Recognition of the HTH-type transcriptional regulator Xre by an antibody Fv

The site on Xre, a helix-turn-helix transcriptional regulator from Eubacteriales, posed the problem of binding a largely polar surface. Its helices and loops presented lysines, an arginine, amides, hydroxyls and exposed backbone, with nonpolar groups scattered between them. Water solvates such a surface well, and a binder must replace the interactions of the water it displaces.

Target sequence: MFYDVYCALCEKNGLTPSGAASKIGFNRASVTVWKNTGKAPKQELLLKIADFFGVTTDYLLTGDENKKAPTQEGERKVSDDDIKFALWGTREIDDDVLDRVKQFAKFAQENEKNK

Starting Fv, VH and VL: VH: QVQLVQSGAEVKKPGSSVKVSCKASGYTITDYNMHWVRQAPGQGLEWIGYIFLSDDDIEYNQKFKDKATITADESTNTAYMELSSLRSEDTAVYYCARYDEGLDYWGQGTLVTVSS VL: DIQMTQSPSTLSASVGDRVTITCSASSSIKNVHWYQQKPGKAPKLLIYTTSSLESGVPARFSGSGSGTEFTLTISSLQPDDFATYYCHQDLSSPWTFGQGTKVEVK

Predicted structure:
């Protein structure tokens, strides 16, 4: 059922179903319609949802893990490659560099709490 | 096929109330939001609110919160909107409409005329 | 509240003309819907999610836009297209419509 796949993707990305709707750009009432009717969104919205989560429309419609992005990569809301691209404008960043940035961010947060 | 059929036109005096019905066929009203939209003579469209019966979810445009009461009866597959304390500026055509990625099906409209 | 402003309010055109209607939002929104309304009739969903045609809508209709600016285009106006057109946002409560654009015979 499309609703179940959508909710699972939202959870893996740290989003509520309504929060993802806001970010993708559709009315949250559609989520409840999918829940109640078992139907999927129309083609344009289906494509927007697939693009947002980085999966295929076939995965969204079937839940078949073989048709799409591994669930293991879907465990995080944002991939390390996405973080690299956001920070440096390229995904070609050593993992060591990203790990140090992550640790610095954690350190900065902890210092804010101690103020 | 999906169809929304509304109750007939009403002529009301100021201070009275009116209840407009919207009977759905071709689908179950608990599956979709039902919205109410008004159009005053010669004017544009104005959203009043909606009901989603399965979740007991009702939301009103703040402008109409003290004017309109939206309800539904699952057993008759019918939505209702009651307008209270009618004034002449409440004269309008009132539409019910189903939501599914837009307001995809509309009732034919119910003209409510409020005059002395 | 997100205010939706259509331009023009009235448009005089001839059969065969290319017609463009603009809808501006007071703040950035992701999508709009477009409705066609003829006198004495309920509005009819024409375009949903900015650019997708509702079933049965002729291919001469198209929609586009993002952010605060959205357009409805009729590539070659037909007699059946003389009507009032409304844009609509359903992303922020209260839901709001543009004031309408009447397309009438020149």
């Amino acid at each position: 059922m499309f609703y179940d796949v959508y909710c699972a993707l939202c959870e893996k990305n740290g989003l509520t179903p309504s929060g993802a709707a806001s970010k993708i750009g559709f009315n949250r009432a559609s989520v409840t319609v999918w829940k109640n009717t078992g139907k999927a969104p129309k083609q344009e919205l289906l494509l927007k949802i697939a693009d947002f989560f980085g999966v295929t429309t076939d995965y969204l419609l079937t839940g078949d893990e073989n048709k799409k992005a591994p669930t293991q990569e879907g465990e995080r809301k944002v991939s390390d490659d996405d973080i690299k691209f956001a920070l440096w404008g390229t995904r070609e960043i050593d993992d060591d560099v990203l790990d140090r940035v992550k640790q610095f961010a954690k350190f900065a947060q902890e210092n804010e709490k101690n103020k | 096929q999906v169809q929304l059929v509304q109750s007939g036109a009403e002529v009301k005096k100021p201070g009275s109330s009116v209840k407009v019905s919207c009977k759905a066929s071709g689908y179950t009203i608990t599956d979709y939001n039902m919205h109410w939209v008004r159009q005053a003579p010669g004017q544009g469209l104005e959203w009043i609110g909606y009901i989603f019966l399965s979740d007991d979810d009702i939301e009103y445009n703040q402008k109409f919160k003290d004017k309109a009461t939206i309800t539904a009866d699952e057993s008759t597959n019918t939505a209702y909107m009651e307008l209270s304390s009618l004034r002449s500026e409440d004269t309008a055509v009132y539409y019910c409409a189903r939501y599914d990625e837009g307001l995809d099906y509309w009732g034919q409209g119910t003209l409510v005329t409020v005059s002395s | 509240d997100i205010q939706m402003t259509q331009s023009p309010s009235t448009l005089s055109a001839s059969v065969g003309d290319r017609v463009t209607i603009t809808c501006s939002a007071s703040s950035s929104i992701k999508n709009v819907h477009w409705y066609q309304q003829k006198p004495g009739k309920a509005p009819k969903l024409l375009i949903y999610t900015t650019s997708s045609l509702e079933s049965g809508v002729p291919a001469r209709f198209s929609g586009s836009g993002s952010g605060t600016e959205f357009t409805l285009t009729i590539s070659s106006l037909q007699p059946d297209d003389f009507a009032t057109y409304y844009c609509h946002q359903d992303l922020s409560s209260p839901w709001t419509f543009g004031q309408g654009t009447k397309v009438e015979v020149k």

All structures and effects on binding were a prediction model's plausible estimates, and none was measured. Each candidate was made from the reference, the best design so far, and its mutations were discarded unless it became the new reference. Numbering runs sequentially along each chain, without an antibody scheme. Binder residues are marked VH or VL, and unmarked residues belong to Xre.

1. VH aspartate 100 was mutated to tryptophan and VH glutamate 101 to aspartate, both in CDR-H3. The former had made a salt bridge with Lys39, while the latter had lain against Pro41, Lys42 and Leu45 and hydrogen-bonded to the Lys42 backbone. The pair seemed to hurt predicted binding severely. No reliable pose emerged, perhaps because one acid was gone and the other too short to reach its partner.

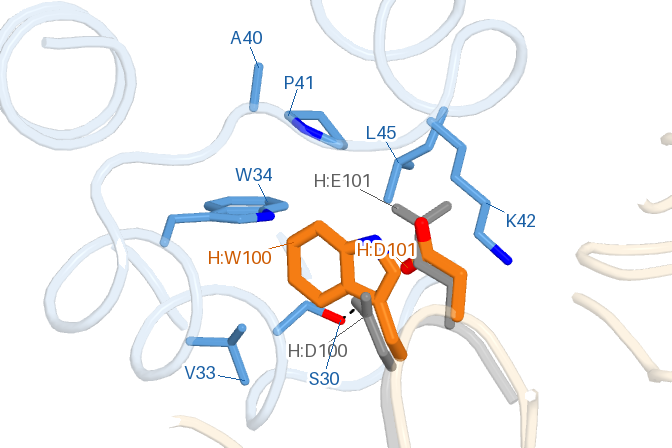
VH aspartate 100 to tryptophan and glutamate 101 to aspartate near Pro41, Lys42 and Leu45, with old side chains gray, new ones orange and target residues blue. In every panel, a dashed line is a polar contact in that particular model; the discussion ignores those that don't recur across predictions.

2. VH tyrosine 32 was changed to lysine and VH phenylalanine 52 to tryptophan. The tyrosine, in CDR-H1, had rested on Val33 and Thr37, and the phenylalanine, in CDR-H2, on Thr32. Following these mutations, the Fv was predicted to bind far less tightly. It could not be placed with confidence. Positive charge near Lys39 or an oversized ring against the helix could have been responsible.

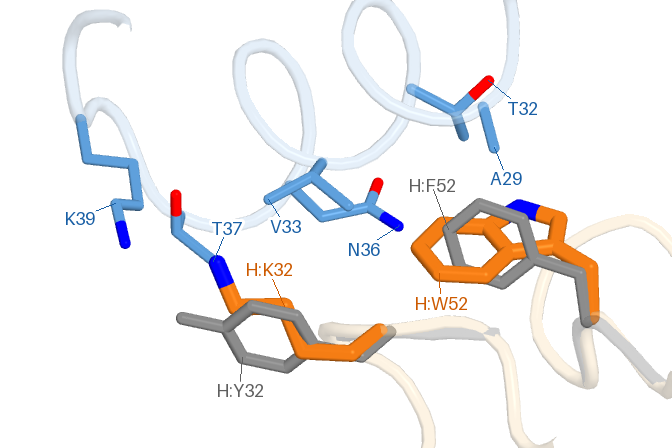
VH tyrosine 32 to lysine and phenylalanine 52 to tryptophan, overlaid on the reference pose beside Thr32, Val33, Thr37 and Lys39.

3. This candidate took VH aspartate 55 to glutamate in CDR-H2 and VH tyrosine 99 to leucine in CDR-H3. The aspartate had only grazed Thr32, and the tyrosine had contacted Asn27 and Ala29. The computed verdict was an improved binder, which became the reference. VH Glu55 lay against Thr32 and hydrogen-bonded to it, while VH Leu99 kept the Asn27 contact. VH Asp31 gained a backbone hydrogen bond to Asn36, and VL Trp95 lost touch with Asn27. The acid's longer reach plausibly helped, although neither mutation was tested alone.

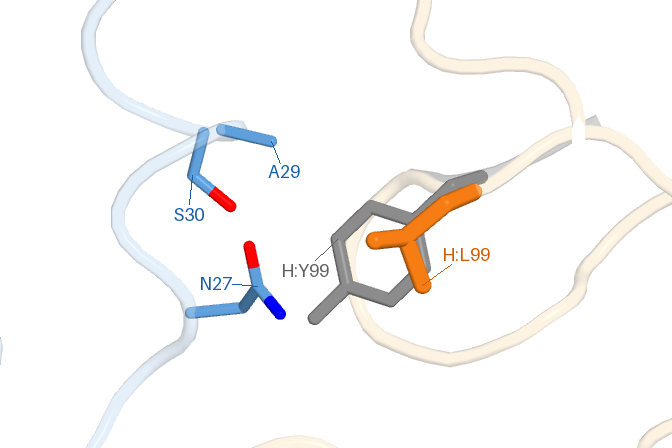
VH tyrosine 99 to leucine, with Asn27, Ala29 and Ser30.

4. VH aspartate 57, then at the fringe of Arg28, was mutated to threonine, and VL asparagine 31, hydrogen-bonded from CDR-L1 to the Gly25 backbone, to phenylalanine. The changes appeared to weaken modelled binding. VH Thr57 made no lasting contact, and VL Phe31 lay on Gly25 and Phe26. VL Ser51 gained a hydrogen bond to Glu44, while VL Thr49 left Lys48. Nonpolar contact may have been poor compensation for the backbone bond.

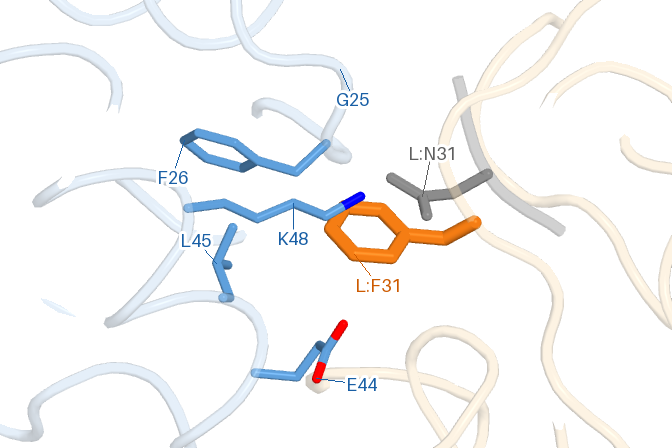
VL asparagine 31 to phenylalanine, with Gly25, Phe26, Glu44 and Lys48.

5. VH glutamate 101 was changed to alanine and VL serine 52, in CDR-L2, to leucine. The glutamate had bonded to the Lys42 backbone and touched Lys42 and Leu45, whereas the serine had merely brushed Glu44. After these mutations, much looser binding was expected. No dependable pose was found. As in candidate 1, loss of the glutamate's backbone bond was a reasonable suspect, though the leucine may have contributed.

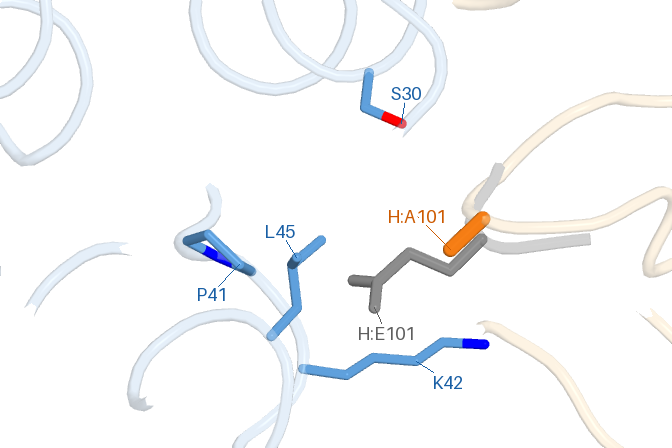
VH glutamate 101 to alanine, with Pro41, Lys42 and Leu45.

6. VH glutamate 55 was returned to aspartate, and VL lysine 30, in CDR-L1, was mutated to arginine. The glutamate had bonded to Thr32, and the lysine had bonded to the Lys23 backbone and lain along Gly25. The prediction was a greatly impaired binder, with no settled pose. Both charges were conserved, so side-chain length or shape presumably mattered at one or both positions.

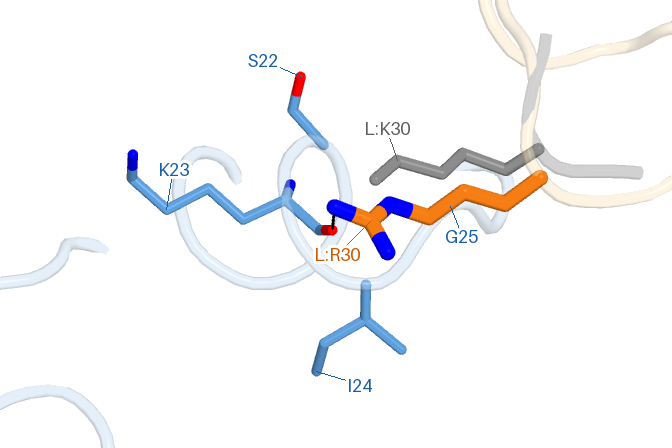
VL lysine 30 to arginine, with Ser22, Lys23, Ile24 and Gly25.

7. In CDR-H1, VH aspartate 31 was changed to glutamate and VH tyrosine 32 to phenylalanine. The aspartate had touched Asn36 and Thr37, bonding to Asn36 through its own backbone, and the tyrosine had covered Val33 and Thr37. The pair seemed to hurt predicted binding. All these contacts persisted, so they did not explain the loss.

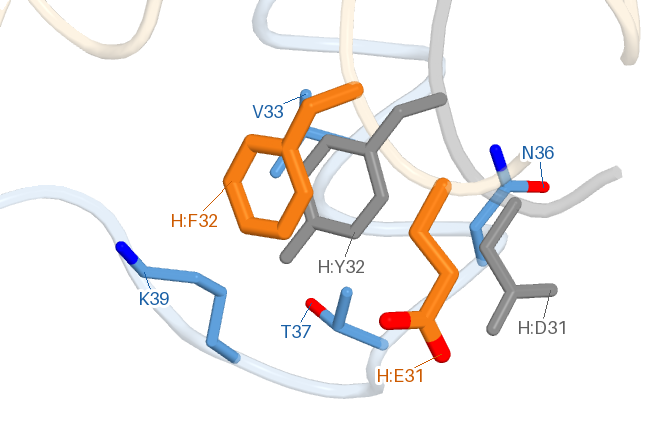
VH aspartate 31 to glutamate and tyrosine 32 to phenylalanine, with Val33, Asn36 and Thr37.

8. VH aspartate 31, beside Asn36 and Thr37, was mutated to phenylalanine, and VH aspartate 100, the partner of Lys39, to isoleucine. With both in place, the Fv was predicted to bind far less tightly. Its position on Xre became uncertain. Exchanging two acids for hydrocarbon probably suited this polar patch badly and left Lys39 without its countercharge.

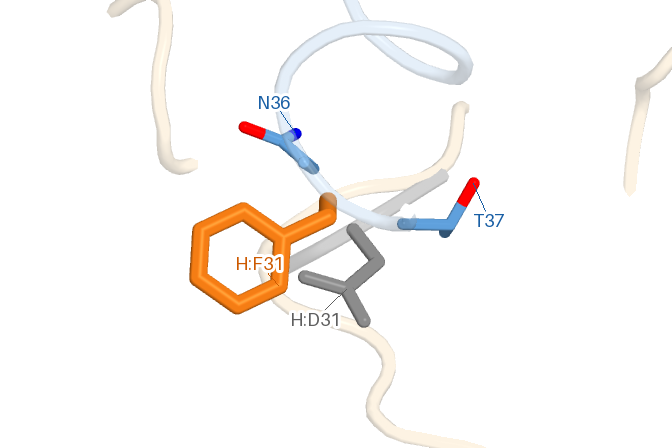
VH aspartate 31 to phenylalanine, overlaid on the reference pose beside Asn36 and Thr37.

9. This candidate took VH asparagine 33 to alanine in CDR-H1 and VL valine 32 to tyrosine in CDR-L1. The asparagine had touched Ala29, and the valine had made no regular contact with Xre. The computed verdict was an improved binder, and both mutations passed into the reference. Neither new residue touched the target consistently, but VL Lys30 gained a backbone hydrogen bond to Lys48. The benefit may have been indirect, arising from how the loops were supported.

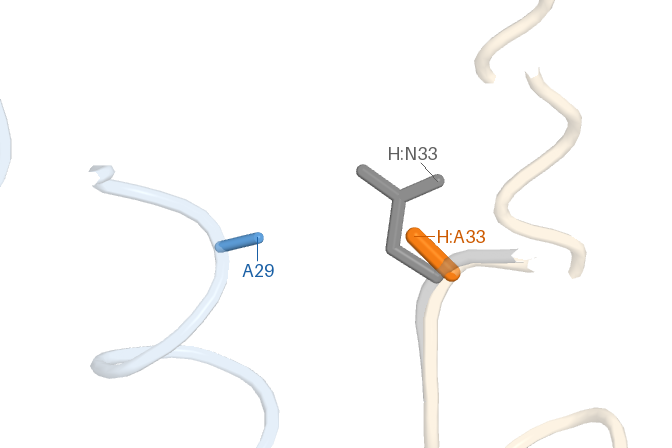
VH asparagine 33 to alanine, with Ala29.

10. VH leucine 99 and VL leucine 91 were each mutated to valine. The first had rested on Asn27, and the second, in CDR-L3, on Gly25 and Phe26. Modelled binding appeared to suffer greatly. VH Val99 only skimmed Val33, VL Val91 scarcely reached Gly25, and VL Asn31 lost its bond to the Gly25 backbone. Valine, shorter and branched nearer the main chain, probably could not fill the same spaces.

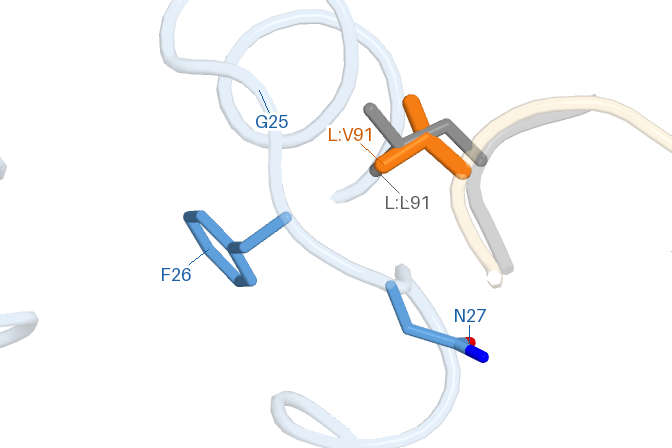
VL leucine 91 to valine, with Gly25, Phe26 and Asn27.

11. In CDR-H2, VH tyrosine 50 was changed to asparagine and VH aspartate 57 to serine. In this reference the tyrosine had lightly touched Arg28, and the aspartate had formed a salt bridge with it. Following the mutations, far weaker binding was predicted. No trustworthy pose remained, possibly because the arginine had lost both a countercharge and an aromatic neighbour.

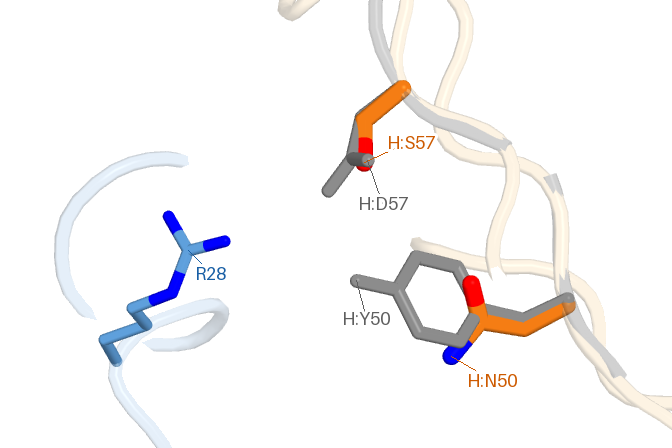
VH tyrosine 50 to asparagine and aspartate 57 to serine, overlaid on the reference pose beside Arg28.

12. VH tyrosine 32, on Val33 and Thr37, was mutated to tryptophan, and VH leucine 99, on Asn27, to isoleucine. The prediction was an impaired binder. VH Trp32 additionally reached Lys39, but VH Ile99 only grazed Ala29. The hydrogen bond from VH Thr30 to Asn36 and the Arg28 salt bridge disappeared, and VL Lys30 exchanged its Lys48 bond for contact with Lys23. The altered shapes may have shifted the whole Fv.

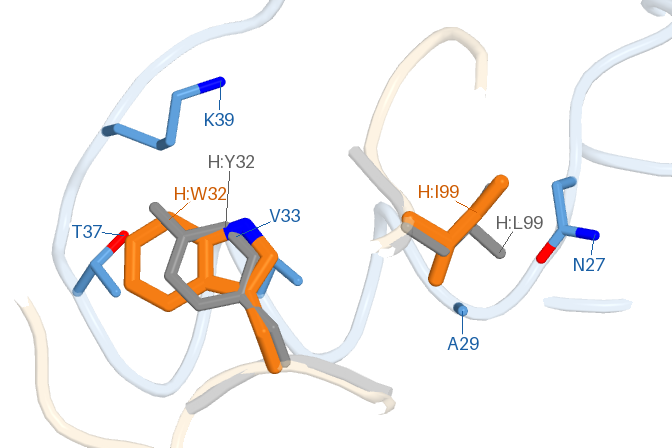
VH tyrosine 32 to tryptophan and leucine 99 to isoleucine, with Asn27, Ala29, Val33, Thr37 and Lys39.

13. VL tyrosine 48, a framework residue lying against Lys42, was changed to tryptophan, and VL aspartate 90, whose CDR-L3 backbone bonded to Asn27, to threonine. The pair seemed to damage predicted binding severely. The complex had no well-defined arrangement. The indole may have crowded Lys42, or the branched threonine may have distorted its loop.

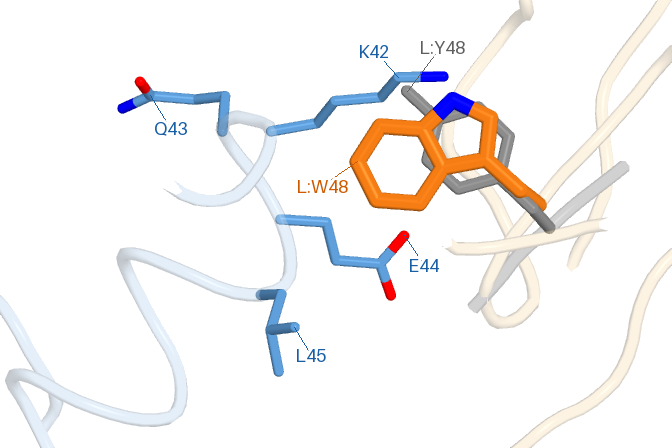
VL tyrosine 48 to tryptophan, with Lys42, Gln43, Glu44 and Leu45.

14. VH tyrosine 32, over Val33 and Thr37, was mutated to valine, and VH aspartate 100, paired with Lys39, to tryptophan. The resulting Fv was expected to bind much less tightly. VH Val32 retained only Val33, VH Trp100 spread over Val33, Thr37 and Lys39, and VH Phe52 also reached Val33. The salt bridges to Lys39 and Arg28 were lost, as was the bond from VH Thr30 to Asn36. Added packing apparently could not replace these polar pairings.

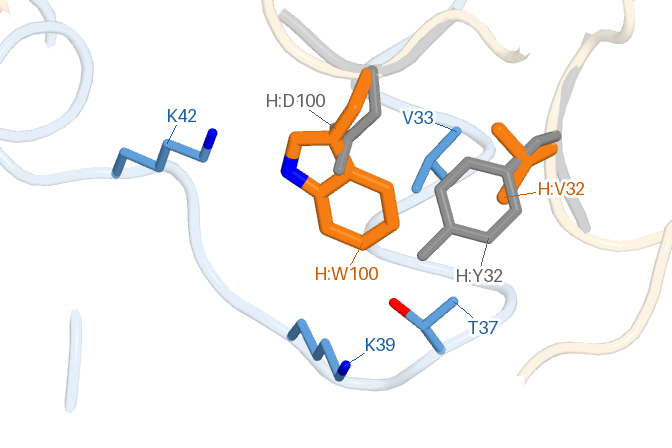
VH tyrosine 32 to valine and aspartate 100 to tryptophan, with Val33, Thr37 and Lys39.

15. VH tyrosine 32, in contact with Val33 and Thr37, was changed to phenylalanine alone. The computed verdict was an about equivalent binder, and the reference stood. The ring kept both contacts, suggesting that the hydroxyl was dispensable. This cast suspicion on VH Glu31 in candidate 7, although the reference had since changed.

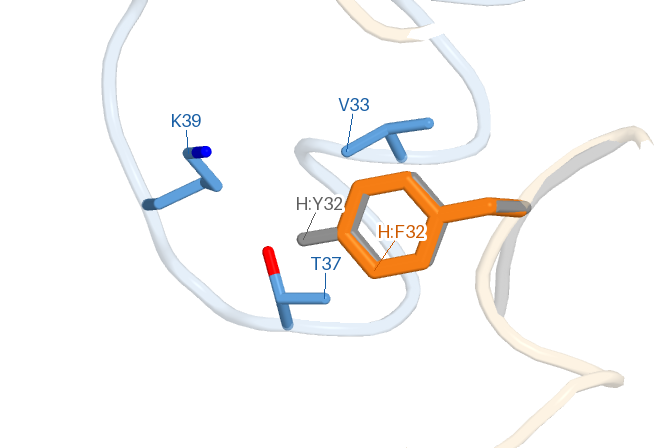
VH tyrosine 32 to phenylalanine, with Val33, Thr37 and Lys39.

16. VH phenylalanine 52, which had covered Ala29 and Thr32, was mutated to leucine, and VL tyrosine 32, which had no persistent target contact, back to valine. The changes appeared to hurt modelled binding. VH Leu52 kept only Thr32, VL Val32 stayed out of regular contact, and VL Lys30 lost its backbone bond to Lys48. Reduced coverage of the helix, weaker support of CDR-L1, or both could have accounted for this.

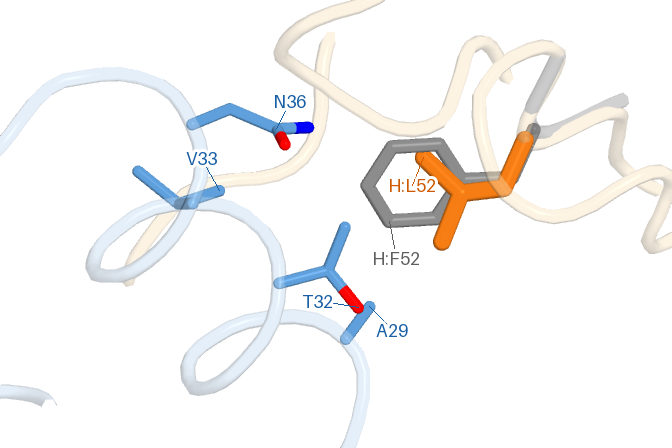
VH phenylalanine 52 to leucine, with Ala29, Thr32 and Val33.

17. VL serine 52, in marginal contact with Glu44, was changed to glycine. Following this mutation, the Fv was predicted to bind more tightly, and it became the reference. VL Gly52 still only brushed Glu44, but VL Tyr48 gained a hydrogen bond to the Gln43 backbone and VL Lys30 settled against Lys23. The backbone bonds from VH Thr30 to Asn36 and VL Lys30 to Lys48 lapsed, and VH Arg98 came near the like-charged Lys39. Glycine's conformational freedom may have let CDR-L2 fit well enough to outweigh those costs.

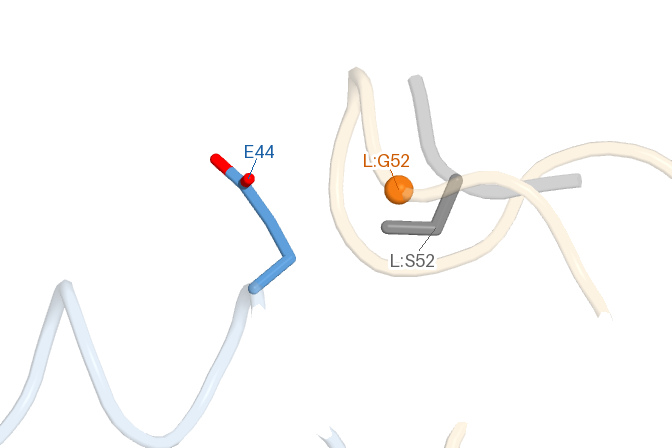
VL serine 52 to glycine, with Glu44.

Candidate 17 was the best overall, with a confidently modelled interface and far better predicted binding than the starting Fv. It carried VH Ala33, VH Glu55, VH Leu99, VL Tyr32 and VL Gly52.

Final Fv: VH: QVQLVQSGAEVKKPGSSVKVSCKASGYTITDYAMHWVRQAPGQGLEWIGYIFLSEDDIEYNQKFKDKATITADESTNTAYMELSSLRSEDTAVYYCARLDEGLDYWGQGTLVTVSS VL: DIQMTQSPSTLSASVGDRVTITCSASSSIKNYHWYQQKPGKAPKLLIYTTSGLESGVPARFSGSGSGTEFTLTISSLQPDDFATYYCHQDLSSPWTFGQGTKVEVK

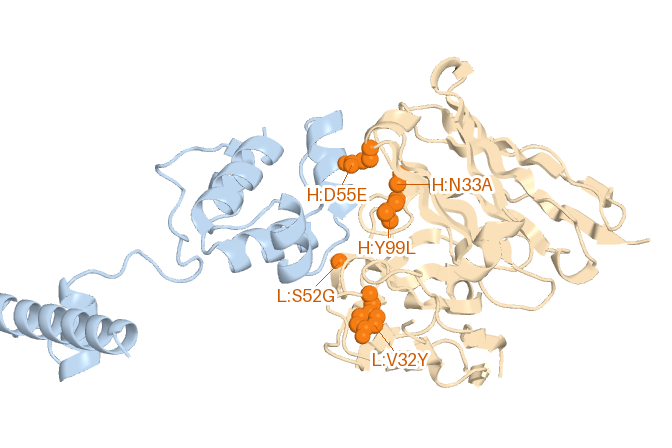
The final complex, with Xre pale blue, the Fv pale orange and side chains that differ from the start as orange spheres.

The predictions favored a binder that met the basic residues of Xre with acids: VH Asp57 at Arg28, VH Asp100 at Lys39 and VL Glu54 at Lys42. They also favored polar groups of suitable reach, with VH Glu101 at the Lys42 backbone, VH Glu55 at Thr32, VL Asn31 at the Gly25 backbone, and VH Asp31 and VH Ser54 at Asn36. Much of the packing came from single aromatic rings at VH 32, VH 52 and VL 48, leucines at VH 99 and VL 91, and the chain of VL Lys30. At the margins, glycine was preferred at VL 52, as was the combination of VH Ala33 and VL Tyr32.

The predictions disfavored trading interface acids for hydrophobic residues, enlarging rings to tryptophan, and replacing the leucines with β-branched residues. Even mutations that conserved charge could be costly. Because most mutations came in pairs, these preferences were firmer as a pattern than at any single position: matched charge, sufficient reach and moderate bulk.